Client: The target is an EthD domain-containing protein from leotiomyceta.

Target sequence: MSSPGQALLKRNATYTREQFSAHWLKHGAKVTPWALENGVTYYAQIHNPRMGPGAMLPSDLHIAEWDGAAEMTFERGPDFKSTAKSDDYYQKVILPDERAFLICEALQHLRWVDPETMVGDKVVIIQGGRAMIDCEEDMKIWNDWPAK

Starting minibinder: SEKELREAKEQLEYAQDLLVLSREGFKRFKRNRKSLEEAVRSSGFSESRKAFLLEQIKVIPSWYEEDIKSLKKLIVSLKRKIARLES

Predicted structure:
Amino acid sequence: MSSPGQALLKRNATYTREQFSAHWLKHGAKVTPWALENGVTYYAQIHNPRMGPGAMLPSDLHIAEWDGAAEMTFERGPDFKSTAKSDDYYQKVILPDERAFLICEALQHLRWVDPETMVGDKVVIIQGGRAMIDCEEDMKIWNDWPAK
Amino acid sequence: SEKELREAKEQLEYAQDLLVLSREGFKRFKRNRKSLEEAVRSSGFSESRKAFLLEQIKVIPSWYEEDIKSLKKLIVSLKRKIARLES
């Protein structure tokens, strides 16, 4: 089974590495209900990442160390949900939280690298389409989120 | 204090590195924006998902501009703090 690609994360200038990792773990819980609804079957956070054996970064990424690498796998199919509720939750919960601790260059849509480029302290958030962390409070907020 | 000065200098160096990274990232985004938009338009996503992603791409320049502006302000503030702590 092939490993997923990795999105690189870098903390904003007001965070220490420790503050970043703590925030990112809590962020994972906020993401989980949204991710499950959007068909994510696997989500892991790699903390304290380093270059994997034989890995090479694209030349435009050789500057500065990175603070995290996120791995995700999506369910495939045309019935993958994209709803007004899902989009609204992303805009009001996930995105503001990401903007608090990440620089723009690190957002999931911009910086992807090949599988196994980064290795480190892996925390599995979603596996087999199920939450692997305590996200009961976040799931309640999601379930109560107004339908649009 | 000596700890406070050391922490300010470390933060200044990091902020300066982020400014370089953010400026280079913004240039790269501008170069690649049309290709990214075309990838979204030609994807297998629903039309609603495509619209959402295209709107998100439209706001990314403002995120870079905000980051760069905030970093410039922070750098000035840290340089003044360091000067005070060294006097």

Consultant: All structures and binding effects here are computed, not measured.

Client: The binder's Tyr14, in helix 1, lies against target Lys10, Arg11 and Ala13 and hydrogen-bonds to the Arg11 backbone. What does Tyr14 to Gln do?

Consultant: It is predicted to impair binding severely. Glutamine only grazes target Arg11, and the hydrogen bond disappears. The ring probably supplies a broad surface for this target loop that a slim polar side chain cannot replace.

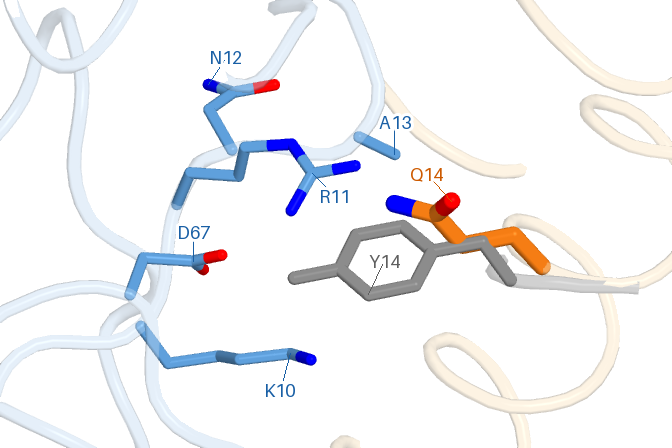
Tyr14 to Gln, with the old side chain gray, the new one orange, and target residues including Lys10, Arg11 and Ala13 blue. In every panel, a dashed line is a polar contact in that particular model; the text goes by what most predictions agree on, which may be fewer bonds.

Client: In binder helix 2, Phe52 touches target Asp87, Tyr90 and Gln91. How about Phe52 to Lys?

Consultant: The prediction is greatly impaired binding. Lysine forms a salt bridge with target Asp87 but gives up Tyr90 and Gln91, suggesting that the charge pair is a poor trade for aromatic packing.

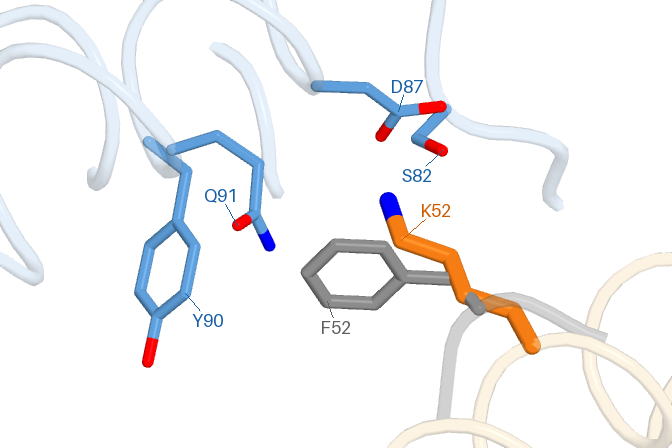
Phe52 to Lys beside target Asp87, Tyr90 and Gln91.

Client: Next door, Leu53 has no stable contact with the target. What happens with Leu53 to Gly?

Consultant: Binding is predicted to stay about the same. Glycine makes no lasting contact either, so this side chain seems to matter little in the starting design, which remains the running best.

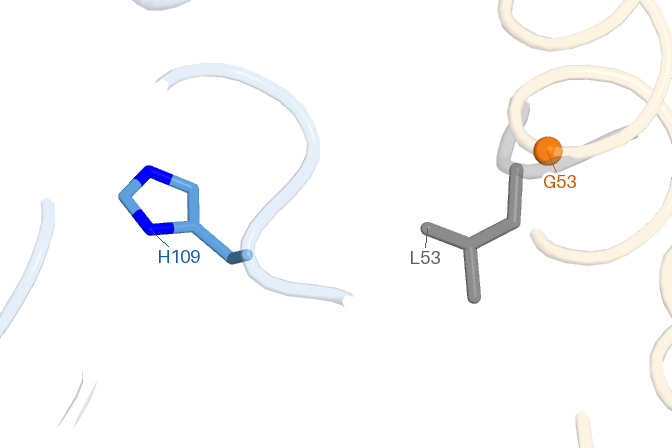
Leu53 to Gly near target His109.

Client: Val20, in helix 1, also lacks a regular target partner. And Val20 to Tyr?

Consultant: That mutation is predicted to impair binding. Tyrosine reaches target His62, while binder Leu18 loses its contact with target Asn12. Other contacts form too, so the changes offer no clear explanation.

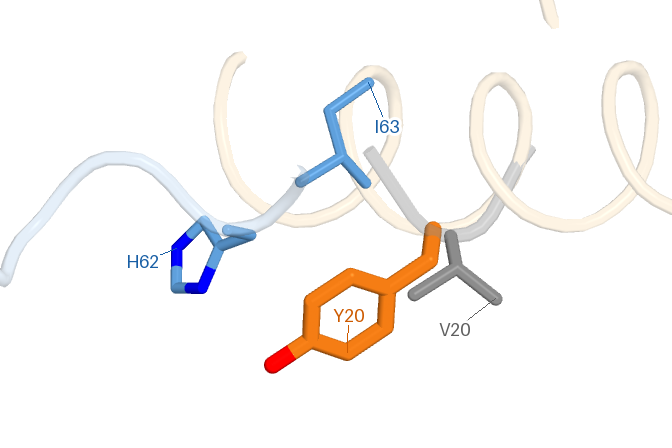
Val20 to Tyr with target His62 and Ile63.

Client: Glu66, in helix 2, makes a salt bridge with target Arg99. What comes of Glu66 to Ile?

Consultant: Predicted binding hardly changes. Isoleucine just brushes target Arg99, while binder Phe45 meets target Pro78 and binder Gln56 hydrogen-bonds to target Gln91. The bridge may be dispensable, or those gains may offset its loss.

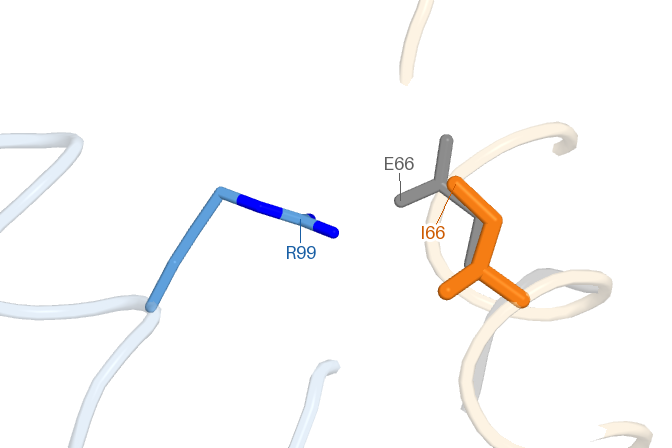
Glu66 to Ile beside target Arg99.

Client: Leu18, in helix 1, nestles among target Lys10, Asn12, Ala13 and Ile103. How does Leu18 to Glu fare?

Consultant: It is expected to impair binding. Glutamate keeps most of those neighbours and hydrogen-bonds to the target's Ala13 backbone, but loses Lys10. Partly burying a charge probably costs more than the new bond returns.

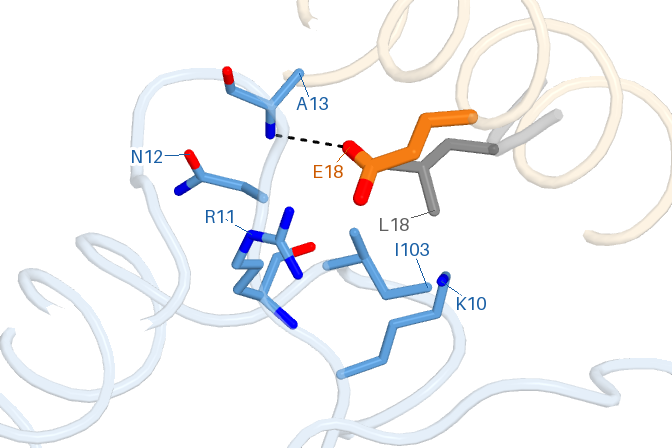
Leu18 to Glu among target Lys10, Asn12, Ala13 and Ile103.

Client: Further along helix 1, Arg28 pairs with target Glu105 but also sits near the positive target Arg111. What about Arg28 to Asn?

Consultant: The prediction is essentially unchanged binding. Asparagine holds on to nothing on the target. Removing an attraction and a repulsion together may roughly cancel out.

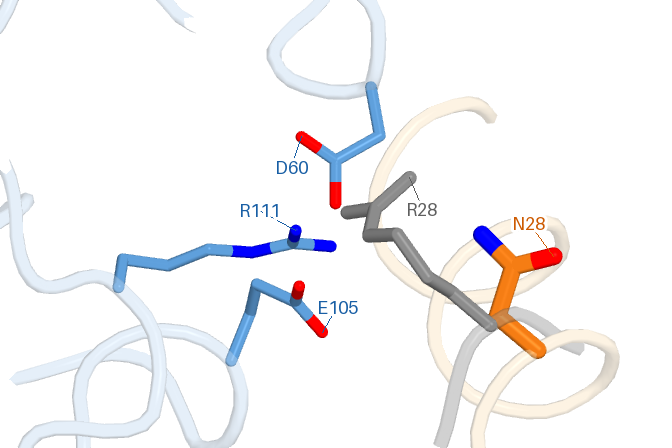
Arg28 to Asn with target Asp60, Glu105 and Arg111.

Client: Returning to binder Glu66 and its salt bridge with target Arg99, what does Glu66 to Gln do?

Consultant: This mutant is predicted to bind about as well as the running best. Glutamine has no persistent target contact, and nothing is gained elsewhere. That strengthens the inference that this bridge contributes little.

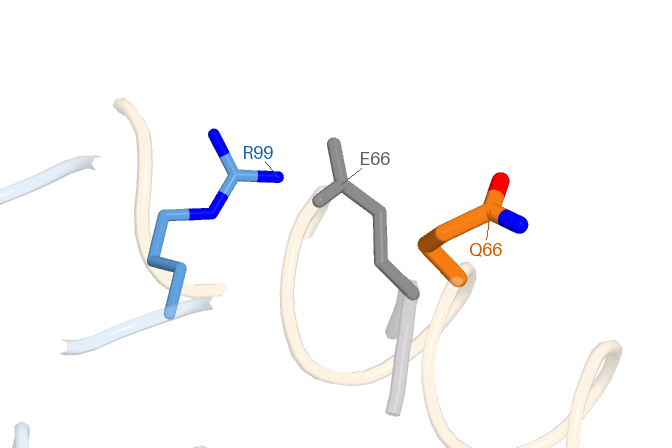
Glu66 to Gln beside target Arg99.

Client: Ala15, in helix 1, only skims target Ala13. What does Ala15 to Arg give?

Consultant: A large predicted impairment of binding. The mutant cannot be placed reliably on the target, so its contacts are unknown. Possibly the helix lies too close to the target loop to admit a long side chain.

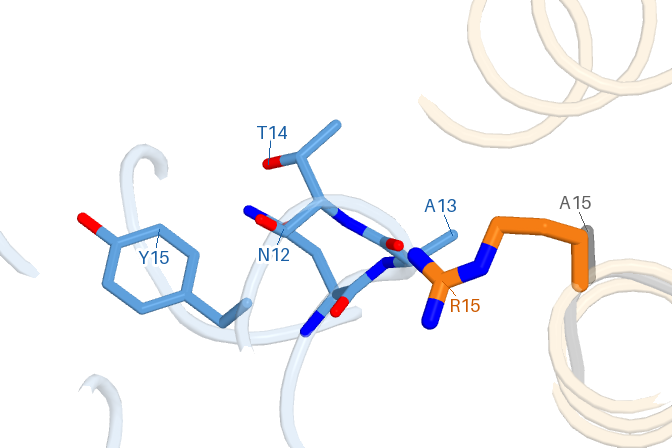
Ala15 to Arg, overlaid on the earlier design's pose, near target Asn12, Ala13, Thr14 and Tyr15.

Client: One helical turn earlier, Gln11 hydrogen-bonds to the backbone of target Ala13. And Gln11 to Arg?

Consultant: This is predicted to impair binding. Arginine makes only glancing contact with that alanine and loses the bond. Although it can donate hydrogen bonds, its length and shape probably suit this spot less well.

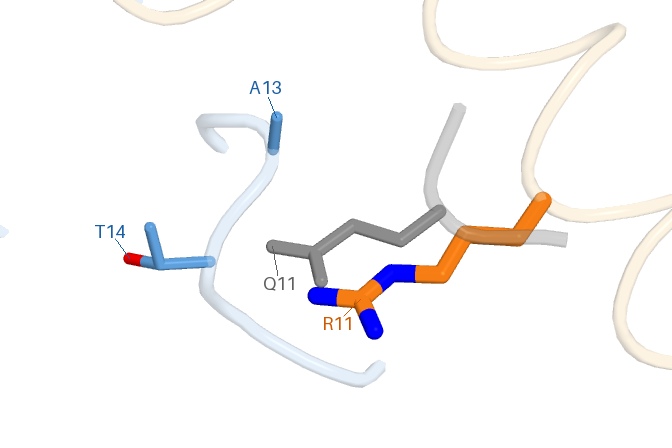
Gln11 to Arg beside target Ala13 and Thr14.

Client: The binder's Asp67, in helix 2, forms a salt bridge with target Arg99 and a hydrogen bond to the backbone of target Cys104. What follows from Asp67 to Asn?

Consultant: Modelled binding is badly impaired. Asparagine rests against target Cys104 but makes neither polar interaction. Since the side chains are similar in size, the charged carboxylate seems to be what counts.

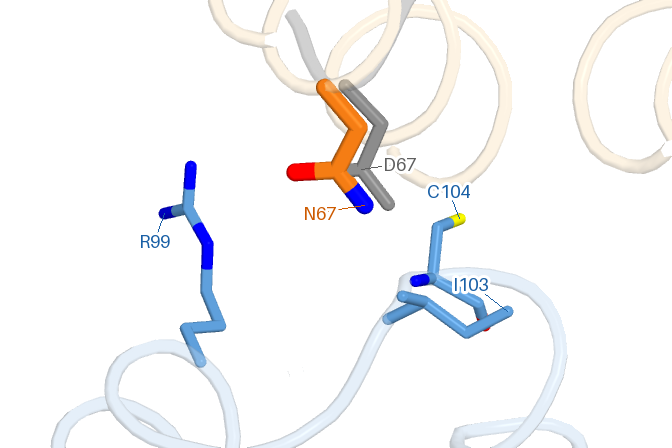
Asp67 to Asn with target Arg99, Ile103 and Cys104.

Client: Back at binder Gln11, which bonds to the target's Ala13 backbone, how does Gln11 to Asn turn out?

Consultant: It is predicted to impair binding sharply. Asparagine has no dependable target contact, and binder Leu18 parts from target Asn12. The amide is the same but the chain is one carbon shorter, so it probably cannot reach.

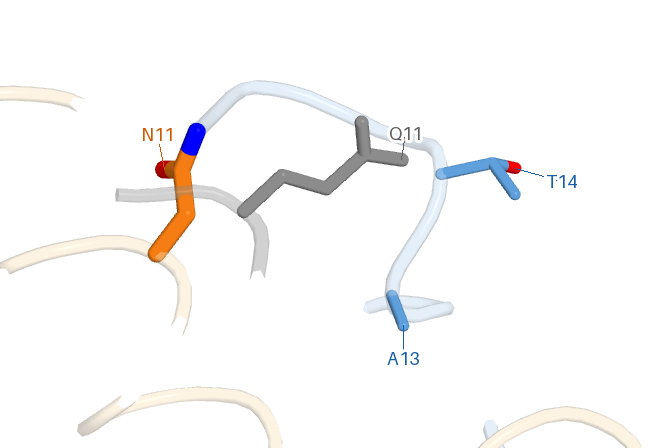
Gln11 to Asn beside target Ala13 and Thr14.

Client: Early in helix 2, binder Arg49 hydrogen-bonds to target Asn38 and Ser82. What about Arg49 to Tyr?

Consultant: The mutation is predicted to improve binding, and this mutant becomes the running best. Tyrosine finds no regular target partner, and both hydrogen bonds go. Elsewhere, binder Arg28 settles against target His62, while binder Phe52 leaves target Asp87. These contacts do not readily explain the gain.

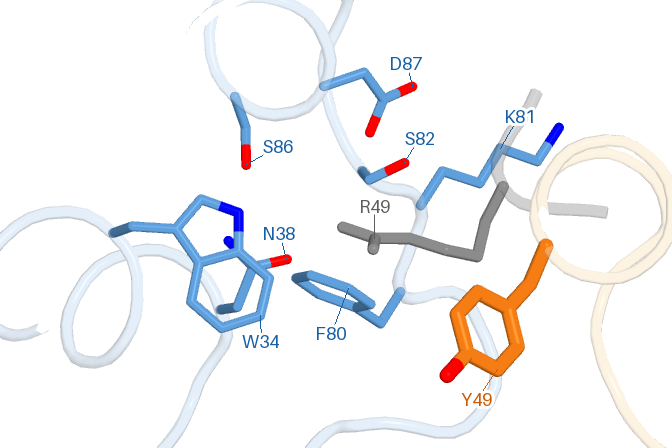
Arg49 to Tyr near target Asn38, Phe80, Ser82 and Asp87.

Client: With Tyr49 carried forward, binder Tyr14 still covers target Lys10, Arg11 and Ala13 and bonds to the Arg11 backbone. What happens with Tyr14 to Arg?

Consultant: Predicted binding is heavily impaired. The packing and hydrogen bond vanish, and the new positive charge sits close to target Arg11. Repulsion may add to the cost, but glutamine also does poorly here, so losing the tyrosine's contacts is the likely common cause.

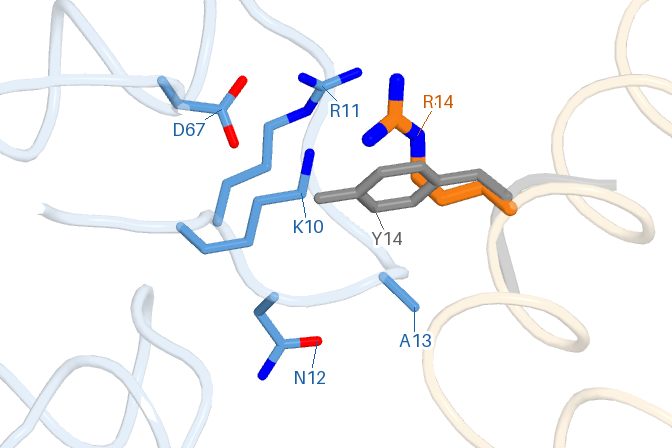
Tyr14 to Arg with target Lys10, Arg11 and Ala13.

Client: Consider binder Asp67 again, with its links to target Arg99 and the Cys104 backbone. How does Asp67 to Met compare?

Consultant: It is predicted to impair binding by a wide margin. Methionine lies against target Ile103 and Cys104 but offers neither the salt bridge nor the hydrogen bond. Nonpolar packing apparently substitutes for the carboxylate no better than a neutral amide does.

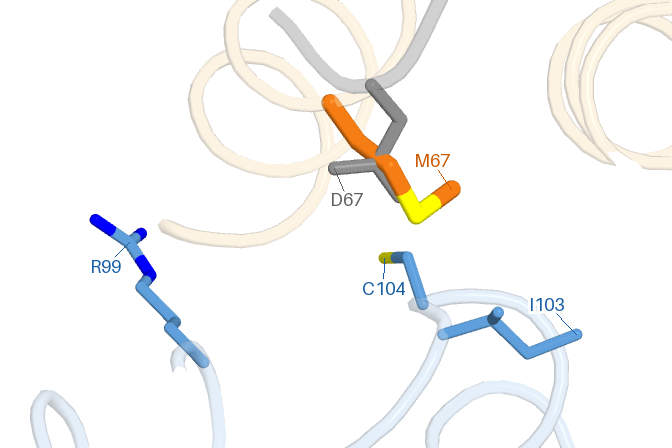
Asp67 to Met with target Arg99, Ile103 and Cys104.

Client: Glu55, in binder helix 2, has no consistent contact with the target. What comes of Glu55 to Phe?

Consultant: Binding is predicted to improve, so Phe55 joins Tyr49 in the running best. The new ring rests on target Gln91. Binder Tyr49 now meets target Pro78 and Phe80, and binder Ser46 hydrogen-bonds to target Asp79. Phenylalanine probably widens the packing surface and may help seat this end of the helix against that target loop.

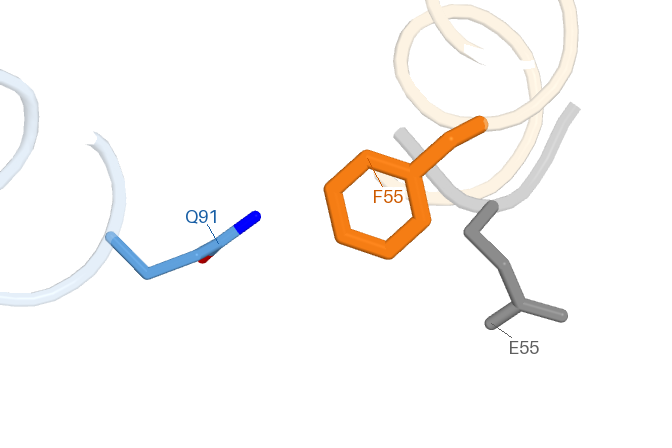
Glu55 to Phe beside target Gln91.

Client: In that design, binder Leu18 still sits among target Lys10, Asn12, Ala13 and Ile103. And Leu18 to Phe?

Consultant: This is predicted to impair binding greatly. Phenylalanine keeps target Lys10 and Ile103 and reaches Ile63, but loses Asn12 and Ala13. Taken with the glutamate mutant, this suggests that the site needs leucine's size and shape as well as its nonpolar character.

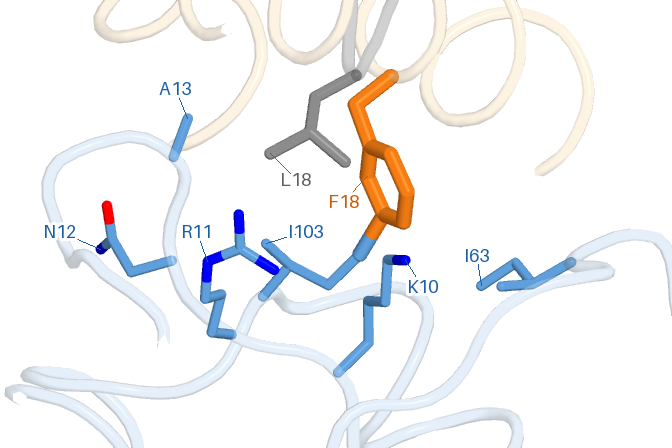
Leu18 to Phe among target Lys10, Asn12, Ala13, Ile63 and Ile103.

Client: Which design is best overall?

Consultant: The one carrying Arg49 to Tyr and Glu55 to Phe. It is predicted to bind far better than the starting minibinder, and its interface is modelled with confidence.

Final minibinder: SEKELREAKEQLEYAQDLLVLSREGFKRFKRNRKSLEEAVRSSGFSESYKAFLLFQIKVIPSWYEEDIKSLKKLIVSLKRKIARLES

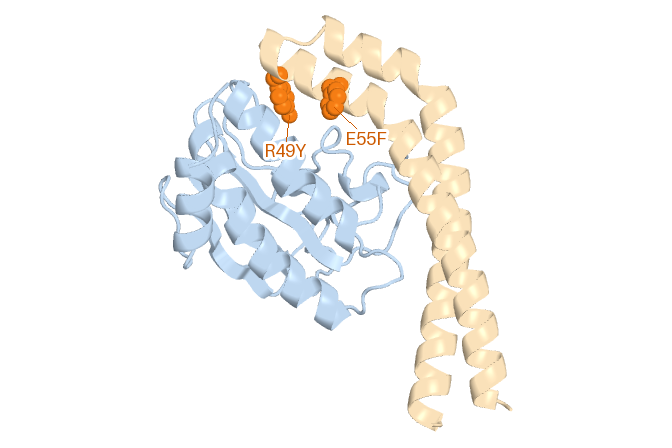
The final complex, with the target pale blue, the binder pale orange, and binder Tyr49 and Phe55 as orange spheres.

Client: So what does this target want from a binder?

Consultant: The predictions favor a close fit between binder helix 1 and the target loop from Lys10 to Ala13. That means Gln11 to reach the backbone, Tyr14 for its ring and hydrogen bond, a medium nonpolar Leu18, and probably something small at position 15.

On helix 2, they favor Asp67, whose carboxylate bonds to the backbone of target Cys104, although its bridge to target Arg99 is absent from the final model. They also favor aromatic side chains at binder positions 49, 52 and 55, facing target Pro78, Phe80, Tyr90 and Gln91. Binder Trp63 lies against target Leu95, Arg99, Cys104 and Leu107, but no mutant tests its contribution.

Binder positions 28, 53 and 66 tolerate the mutations tried in the starting design. The predictions argue against arginine at 11, 14 or 15, a shorter amide at 11, glutamine at 14, glutamate or a ring at 18, tyrosine at 20, lysine at 52, and removing the charge at 67.